How do you cover a greasy strip of protein that has charges all around it? On this Roadblock/LC7 domain-containing protein from a Candidatus Bathyarchaeota archaeon, a helix presents leucine and isoleucines beside glutamates, arginine and lysine. A binder has to shield the hydrocarbon from water while leaving the charges a partner or access to solvent.

Target: MVLNKDEIEKRAKEIFNLNEKIRFVAFIIENKLVFYSMREGVKSYSPNNVDIEIGELRALIVTGIFEKLKEYFGEIEHFLTKFKKVNLFIIPFSKGILTMTTEPDYSIENLTKIKEVLNKI

Starting design, a 66-residue minibinder with two helices: MSERERAKALIREFMGIARKMYEIFLANLASNLASGEISREKYERRVRYGKAYYAGVMRGFEKLLQ

The predicted pose of the binder on its target:
Amino acid sequence: MVLNKDEIEKRAKEIFNLNEKIRFVAFIIENKLVFYSMREGVKSYSPNNVDIEIGELRALIVTGIFEKLKEYFGEIEHFLTKFKKVNLFIIPFSKGILTMTTEPDYSIENLTKIKEVLNKI
Amino acid sequence: MSERERAKALIREFMGIARKMYEIFLANLASNLASGEISREKYERRVRYGKAYYAGVMRGFEKLLQ
Repeated sequence: MVLNKDEIEKRAKEIFNLNEKIRFVAFIIENKLVFYSMREGVKSYSPNNVDIEIGELRALIVTGIFEKLKEYFGEIEHFLTKFKKVNLFIIPFSKGILTMTTEPDYSIENLTKIKEVLNKI
Repeated sequence: MSERERAKALIREFMGIARKMYEIFLANLASNLASGEISREKYERRVRYGKAYYAGVMRGFEKLLQ
């Protein structure tokens, strides 16, 4: 299926509207970064936005390595790295990978609604 | 094959996957630069940071092989 940038931008806005604690989203479709955005008024804590600049490569490597376990454990639901200042999520879905960062008190129970938005893609 | 040798074979397989993803990342950046989707400044920055990140990943795996 061919996805256009307007659809991805619409879904990203929908994700941001789900919860004020969502700081950043990025979409990787067919192994290519097609969209990313920081919530208005939010800035990365990393110098020179290095976390954003490596985010695509990090997501590709992490998901690629763990794909080998799918036949034993089933589909990957998400990866979560918890830092004191942010949560970093990598969420595979049918069309690609969503990466997002959230405030540290964002609960994983909120991922249900994220996955509902991803299902519309 | 010993358990240690099996573990090293798996680590080398992970290194191969990481290399493949890094090559895809670089190819996509080159394509985006050629199409004008990203500036040369952004291209150079992402190559620089991506290379450093990839080198760190590979260094981590190499330590496990020793």

The structures and binding changes here are a computational model's predictions, not observations. Each variant is built on the current lead and compared with it, and residues are the binder's unless marked as the target's.

We begin with M to K at position 21, N to E at position 32 and Y to H at position 49. M21 rests on target L60 and I61, N32 hydrogen-bonds to target K32, and Y49 covers target V50 and E53. The combination seems to enhance predicted affinity and becomes the current lead. K21 keeps both contacts, plausibly through lysine's long hydrocarbon stem. E32 lies against target K32, while H49 retains target V50 and hydrogen-bonds to target E53.

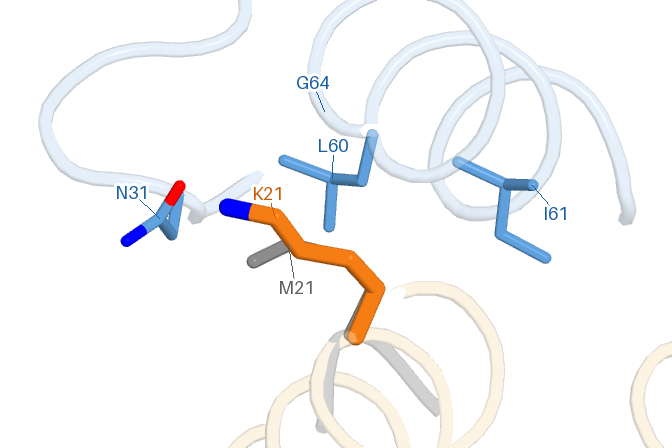
M to K at position 21 near target L60 and I61, with the old side chain gray, the new one orange and target residues blue. Dashes in these pictures mark polar contacts in a single prediction; the text counts only contacts that most of the models share.

Next come F to D at position 14, F to L at position 25 and R to Y at position 45. F14 touches target I65, F25 covers target E56 and L57, and R45 forms a salt bridge with target E53. This is expected to weaken binding, so the lead stays. Y45 hydrogen-bonds to the backbone of target N48, and salt bridges appear elsewhere. Perhaps they cannot repay the lost aromatic surface, or the charge placed against target I65.

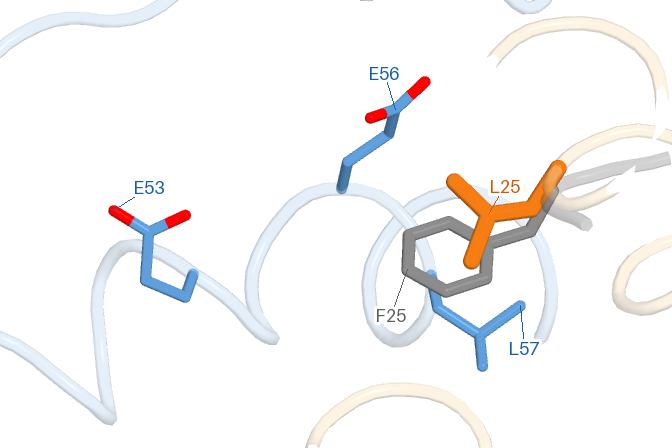
F to L at position 25, with target E56 and L57.

Now take I to V at position 17, N to V at position 28 and A to E at position 52. I17 sits on target G64 and I65, N28 hydrogen-bonds to the backbone of target N31, and A52 has no steady partner. Binding is expected to increase, and all three changes carry forward. V17 keeps its contacts, E52 stays unpaired, and I24 now reaches target N31. V28 leans on target K32, whose stem may suit a nonpolar neighbor.

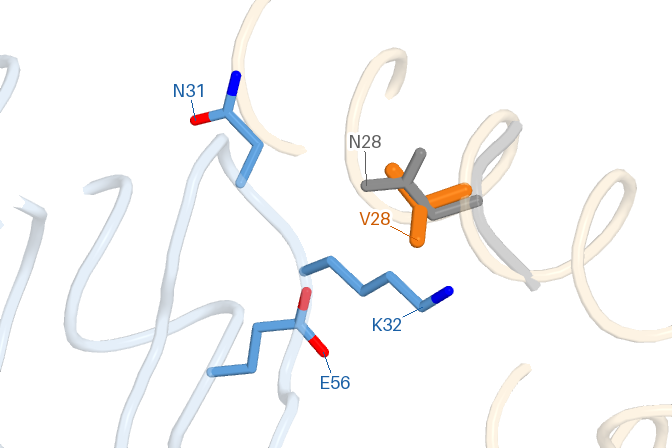
N to V at position 28, with target N31 and K32.

Another variant has F to L at position 14, V to Q at position 28 and E to F at position 37. The old residues touch target I65, touch target K32 and pair with K32's charge, respectively. The model predicts a large loss in affinity. L14 and Q28 only graze the target, and F37 has no steady contact. Loosening the hold on target K32 is a likely cost.

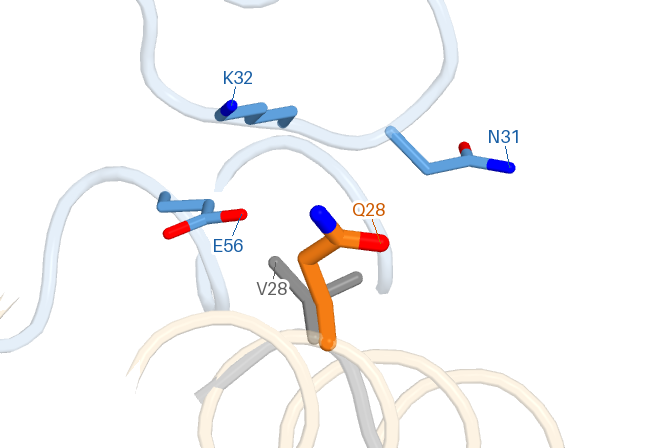
V to Q at position 28, with target N31 and K32.

Consider V to Y at position 17, F to E at position 25 and F to V at position 61. V17 lies on target G64 and I65, F25 on target E56 and L57, and F61 on target I65. Predicted binding is badly impaired, and the model finds no reliable arrangement. Tyrosine may crowd the target helix, and glutamate would face a like charge at target E56.

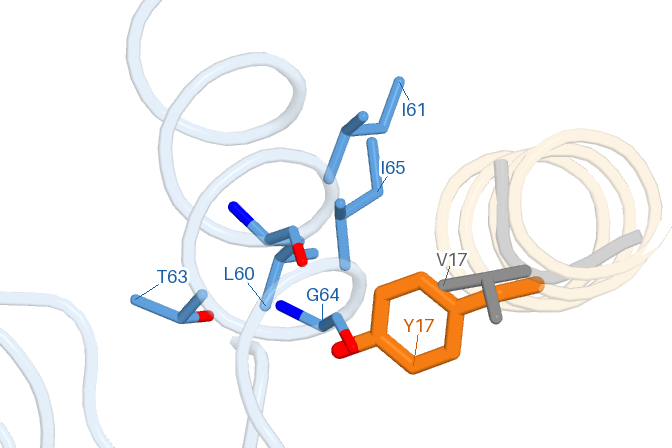
V to Y at position 17, overlaid on the earlier design's pose, with target G64 and I65.

The next changes are F to A at position 14, R to K at position 46 and G to A at position 56. F14 contacts target I65, R46 touches target E53 and pairs with target E56, and G56 has no steady partner. Affinity seems to rise in the model, making this the current lead. A14 still reaches target I65, so a ring looks unnecessary there. K46 keeps the salt bridge and hydrogen-bonds to the backbone of target E53. A56 stays off the target but may steady its own helix.

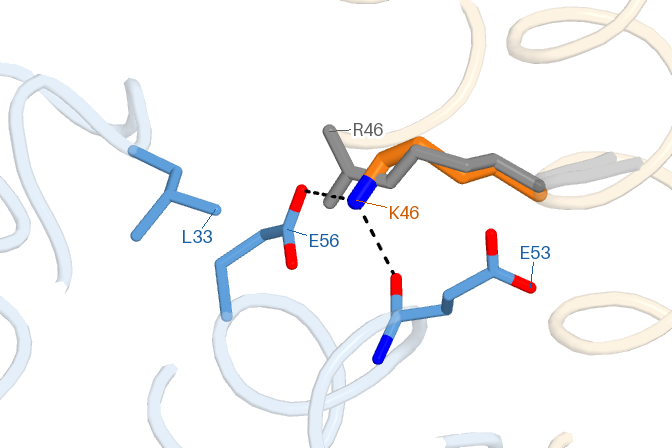
R to K at position 46, with target E53 and E56.

Then come K to W at position 21, F to Y at position 25 and H to K at position 49, where the old residues cover target L60 and I61, E56 and L57, and V50, respectively. Binding is expected to weaken sharply. The binder's placement becomes uncertain, so crowding by the larger aromatics is only a guess.

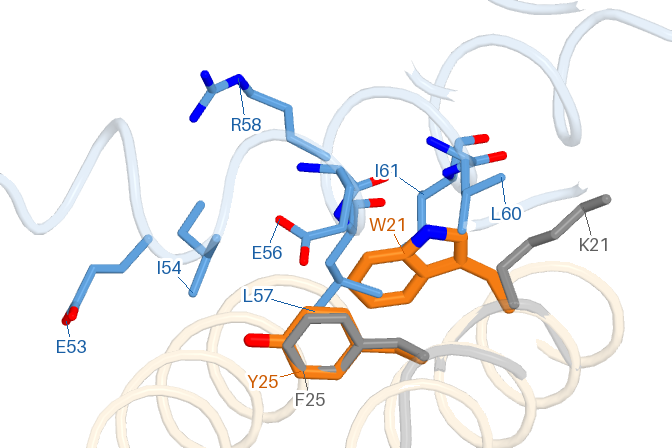
K to W at position 21 and F to Y at position 25, overlaid on the earlier design's pose, with target L57, L60 and I61.

Now try E to K at position 13, F to I at position 25 and V to A at position 28. E13 brushes target K68, F25 covers target E56 and L57, and V28 meets target K32. Binding is expected to fall far below the lead's, with no convincing complex. Two side chains shrink and a positive charge arrives near target K68, any of which could matter.

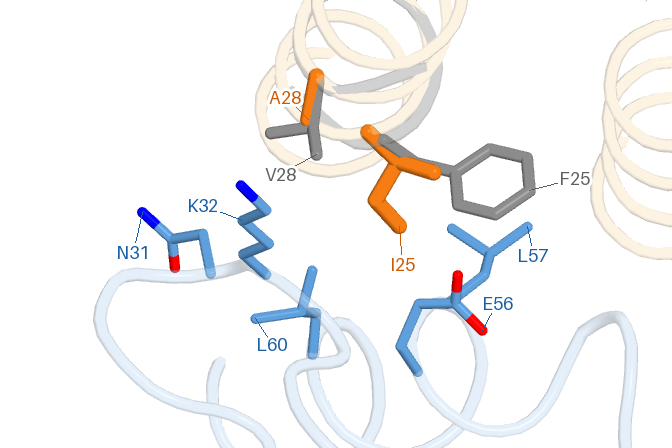
F to I at position 25 and V to A at position 28, overlaid on the earlier design's pose, with target K32, E56 and L57.

Another set is V to N at position 28, R to A at position 45 and H to I at position 49. V28 touches target K32, R45 pairs with target E53, and H49 touches target V50. The prediction is a steep loss in affinity. N28 regains its backbone hydrogen bond, and I49 spreads over target V50, E53 and I54. However, R45's salt bridge is gone and E32 sits close to the like charge of target E56, which may outweigh those gains.

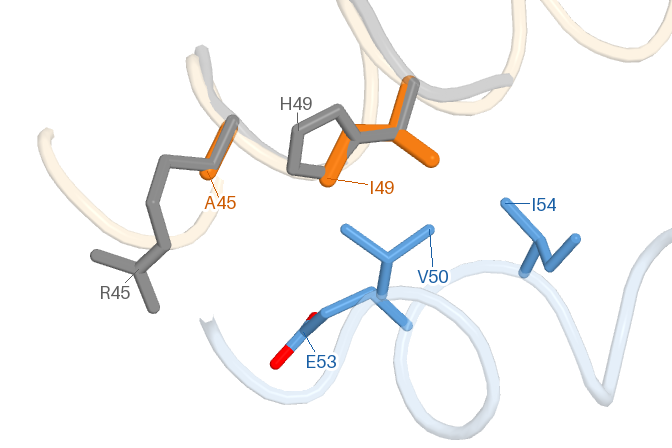
H to I at position 49 and R to A at position 45, with target V50, E53 and I54.

Consider F to Y at position 25, E to P at position 32 and E to Y at position 37. F25 lies on target E56 and L57, and both glutamates engage target K32. The set greatly impairs modelled binding. Y25 keeps the ring's contacts, but P32 and Y37 find no steady partner. Target K32 thus loses both acidic neighbors, and proline may also distort the helix.

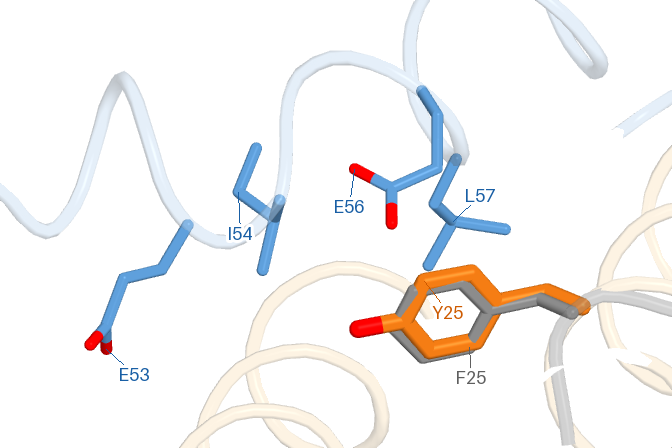
F to Y at position 25, with target E56 and L57.

Next are V to P at position 17, F to T at position 25 and E to D at position 37, replacing contacts with target G64 and I65, E56 and L57, and K32, respectively. Predicted affinity seems to drop sharply, and no dependable pose emerges. Proline in mid-helix is a suspect, as is threonine's meager cover for target L57.

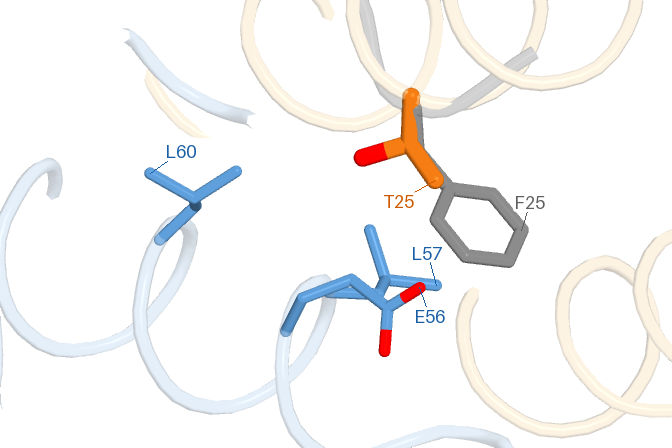
F to T at position 25, with target E56 and L57.

Now take A to V at position 18, I to M at position 24 and G to D at position 50. A18 touches target I61, I24 touches target N31, and G50 skims target I54 and L57. This is expected to weaken binding greatly. M24 keeps its contact, while V18 reaches target I65 and F61 loses it. D50 presses a charge against target I54 and L57, probably at a high cost in shed water.

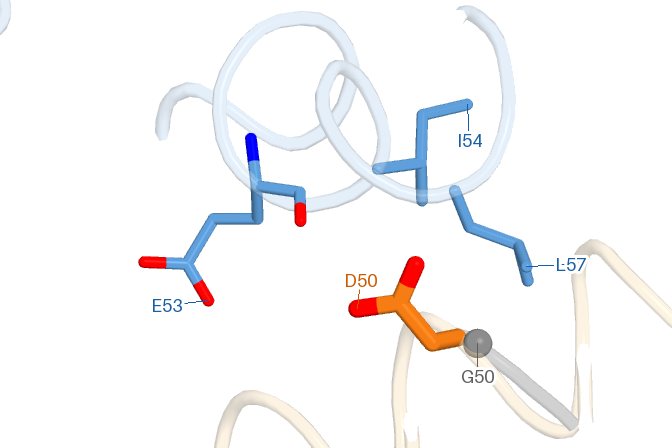
G to D at position 50, with target I54 and L57.

Then come E to V at position 32, Y to A at position 53 and F to Y at position 61. E32 meets target K32, Y53 spans target I54, L57 and R58, and F61 rests on target I65. Binding is expected to decrease steeply. V32 stays in contact, but A53 and Y61 hardly reach their partners, likely leaving the greasy strip poorly covered.

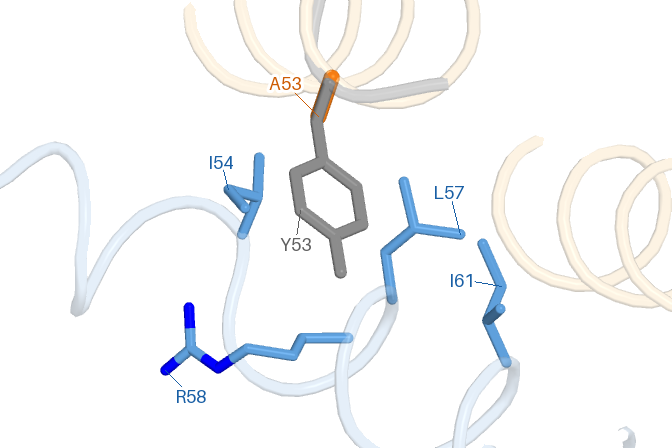
Y to A at position 53, with target I54, L57 and R58.

Another variant combines K to Y at position 21, V to Y at position 28 and Y to E at position 53. K21 touches target L60 and I61, V28 target K32, and Y53 target I54, L57 and R58. The computed result is a large loss in affinity. E53 of the binder gains a salt bridge to target R58, and Y28 hydrogen-bonds to the backbone of target E30. Yet Y21 loses target I61, and a charge now lies on target I54 and L57, apparently a poor exchange.

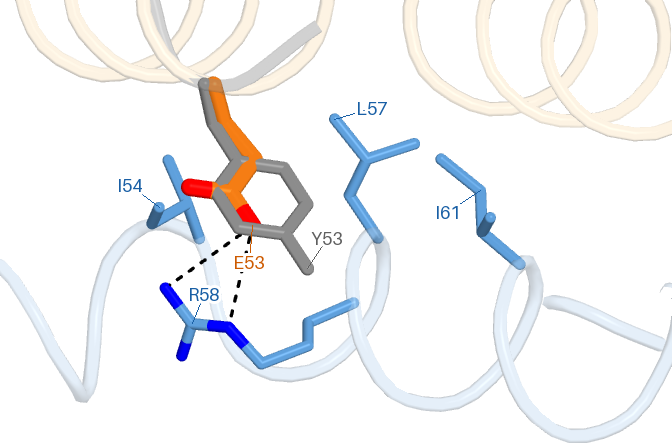
Y to E at position 53, with target I54, L57 and R58.

Consider A to I at position 18, K to L at position 21 and E to Y at position 37. A18 meets target I61, K21 meets target L60 and I61, and E37 pairs with target K32. Predicted binding is severely impaired. L21 keeps only target L60, and Y37 trades the salt bridge for packing and a backbone hydrogen bond. I18 reaches target I65 while V17 and F61 lose it, suggesting that bulk here displaces the neighbors.

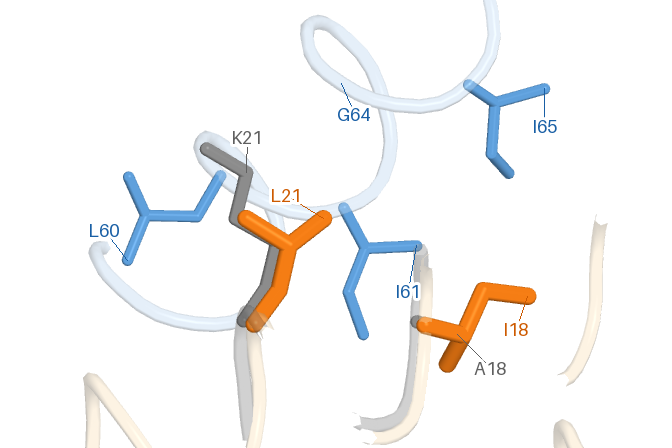
K to L at position 21 and A to I at position 18, with target L60, I61 and I65.

Next come I to T at position 24, F to K at position 25 and H to K at position 49, whose old residues touch target N31, E56 and L57, and V50, respectively. Modelled affinity seems to diminish greatly, with no trustworthy placement. Lysine might complement the nearby glutamates, but probably covers target L57 less well than a ring.

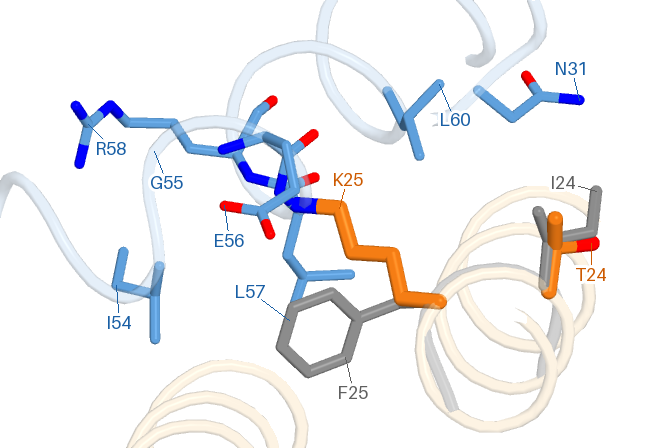
F to K at position 25 and I to T at position 24, overlaid on the earlier design's pose, with target N31, E56 and L57.

A to V at position 18 and I to M at position 24 return, now with R to L at position 45. The old residues contact target I61, N31 and E53, respectively. This is expected to weaken binding. L45 touches target E53 without pairing with its charge, and V18 again reaches target I65, this time as V17 loses it. The drop is milder than when this pair came with D50, suggesting that the aspartate is costlier than the leucine.

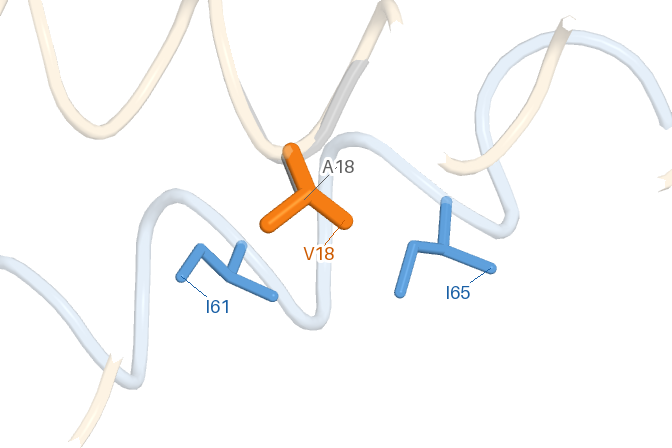
A to V at position 18, with target I61 and I65.

Now try E to D at position 13, I to A at position 24 and K to R at position 46. E13 grazes target K68, I24 meets target N31, and K46 bonds to the backbone of target E53 and pairs with target E56. Binding is expected to fall well below the lead's. D13 and A24 make little or no contact, and R46 switches its salt bridge to target E53. Lysine may simply fit this spot better, though the lost packing could also be responsible.

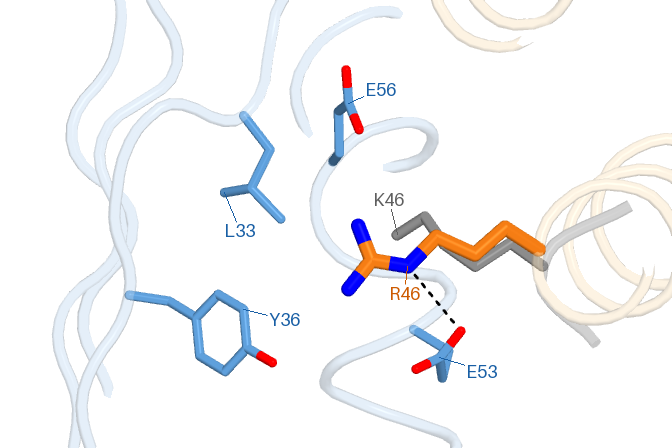
K to R at position 46, with target E53 and E56.

Take I to V at position 24, F to L at position 25 and R to Y at position 45. I24 touches target N31, F25 covers target E56 and L57, and R45 pairs with target E53. The model predicts a large loss in affinity. V24 and L25 keep their partners, Y45 hydrogen-bonds to the backbone of target N48, and K42 and K46 pair with target E53. The contacts do not explain so large a drop.

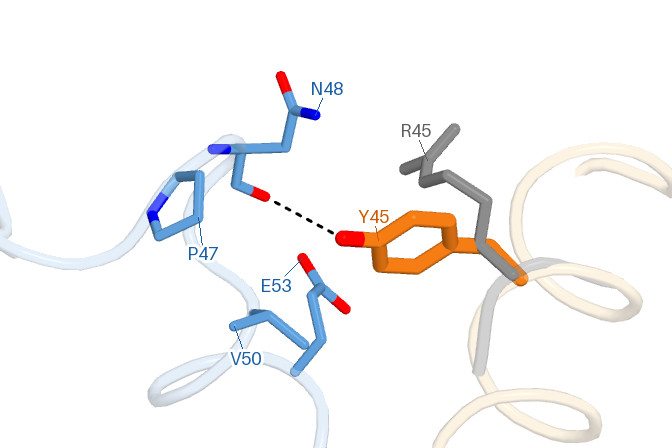
R to Y at position 45, with target N48 and E53.

The best design overall is the lead that brought in A14, K46 and A56, and it also carries V17, K21, V28, E32, H49 and E52. It is predicted to bind far better than the start, with a confidently modelled interface.

Final design: MSERERAKALIREAMGVARKKYEIFLAVLASELASGEISREKYERKVRHGKEYYAAVMRGFEKLLQ

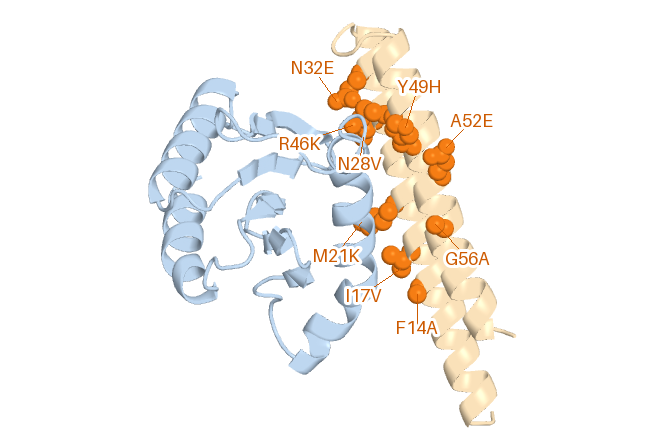
The final complex, with the target pale blue, the binder pale orange and side chains that differ from the start as orange spheres.

So what does this target want? Changes always came in threes, so no single residue can claim the credit, but the predictions favor aromatic cover along the greasy strip: F25 on target E56 and L57, Y53 on target I54, L57 and R58, and F61 on target I65, with Y22 also on target L57. They favor small side chains nearby, namely A14, V17 and A18 against target I61, G64 and I65, and G50 beside target I54. K21 lends a long stem to target L60 and I61, and H49 covers target V50.

Around the rim, the predictions favor nonpolar I24 and V28 against target N31 and K32, acidic E32 and E37 beside target K32, and basic R45 and K46 for target E53 and E56. They disfavor replacing F25, enlarging A18, putting proline in the first helix and placing acids on the hydrophobic strip. New salt bridges and hydrogen bonds appear in several variants predicted to bind worse, so adding them is no substitute for preserving the fit.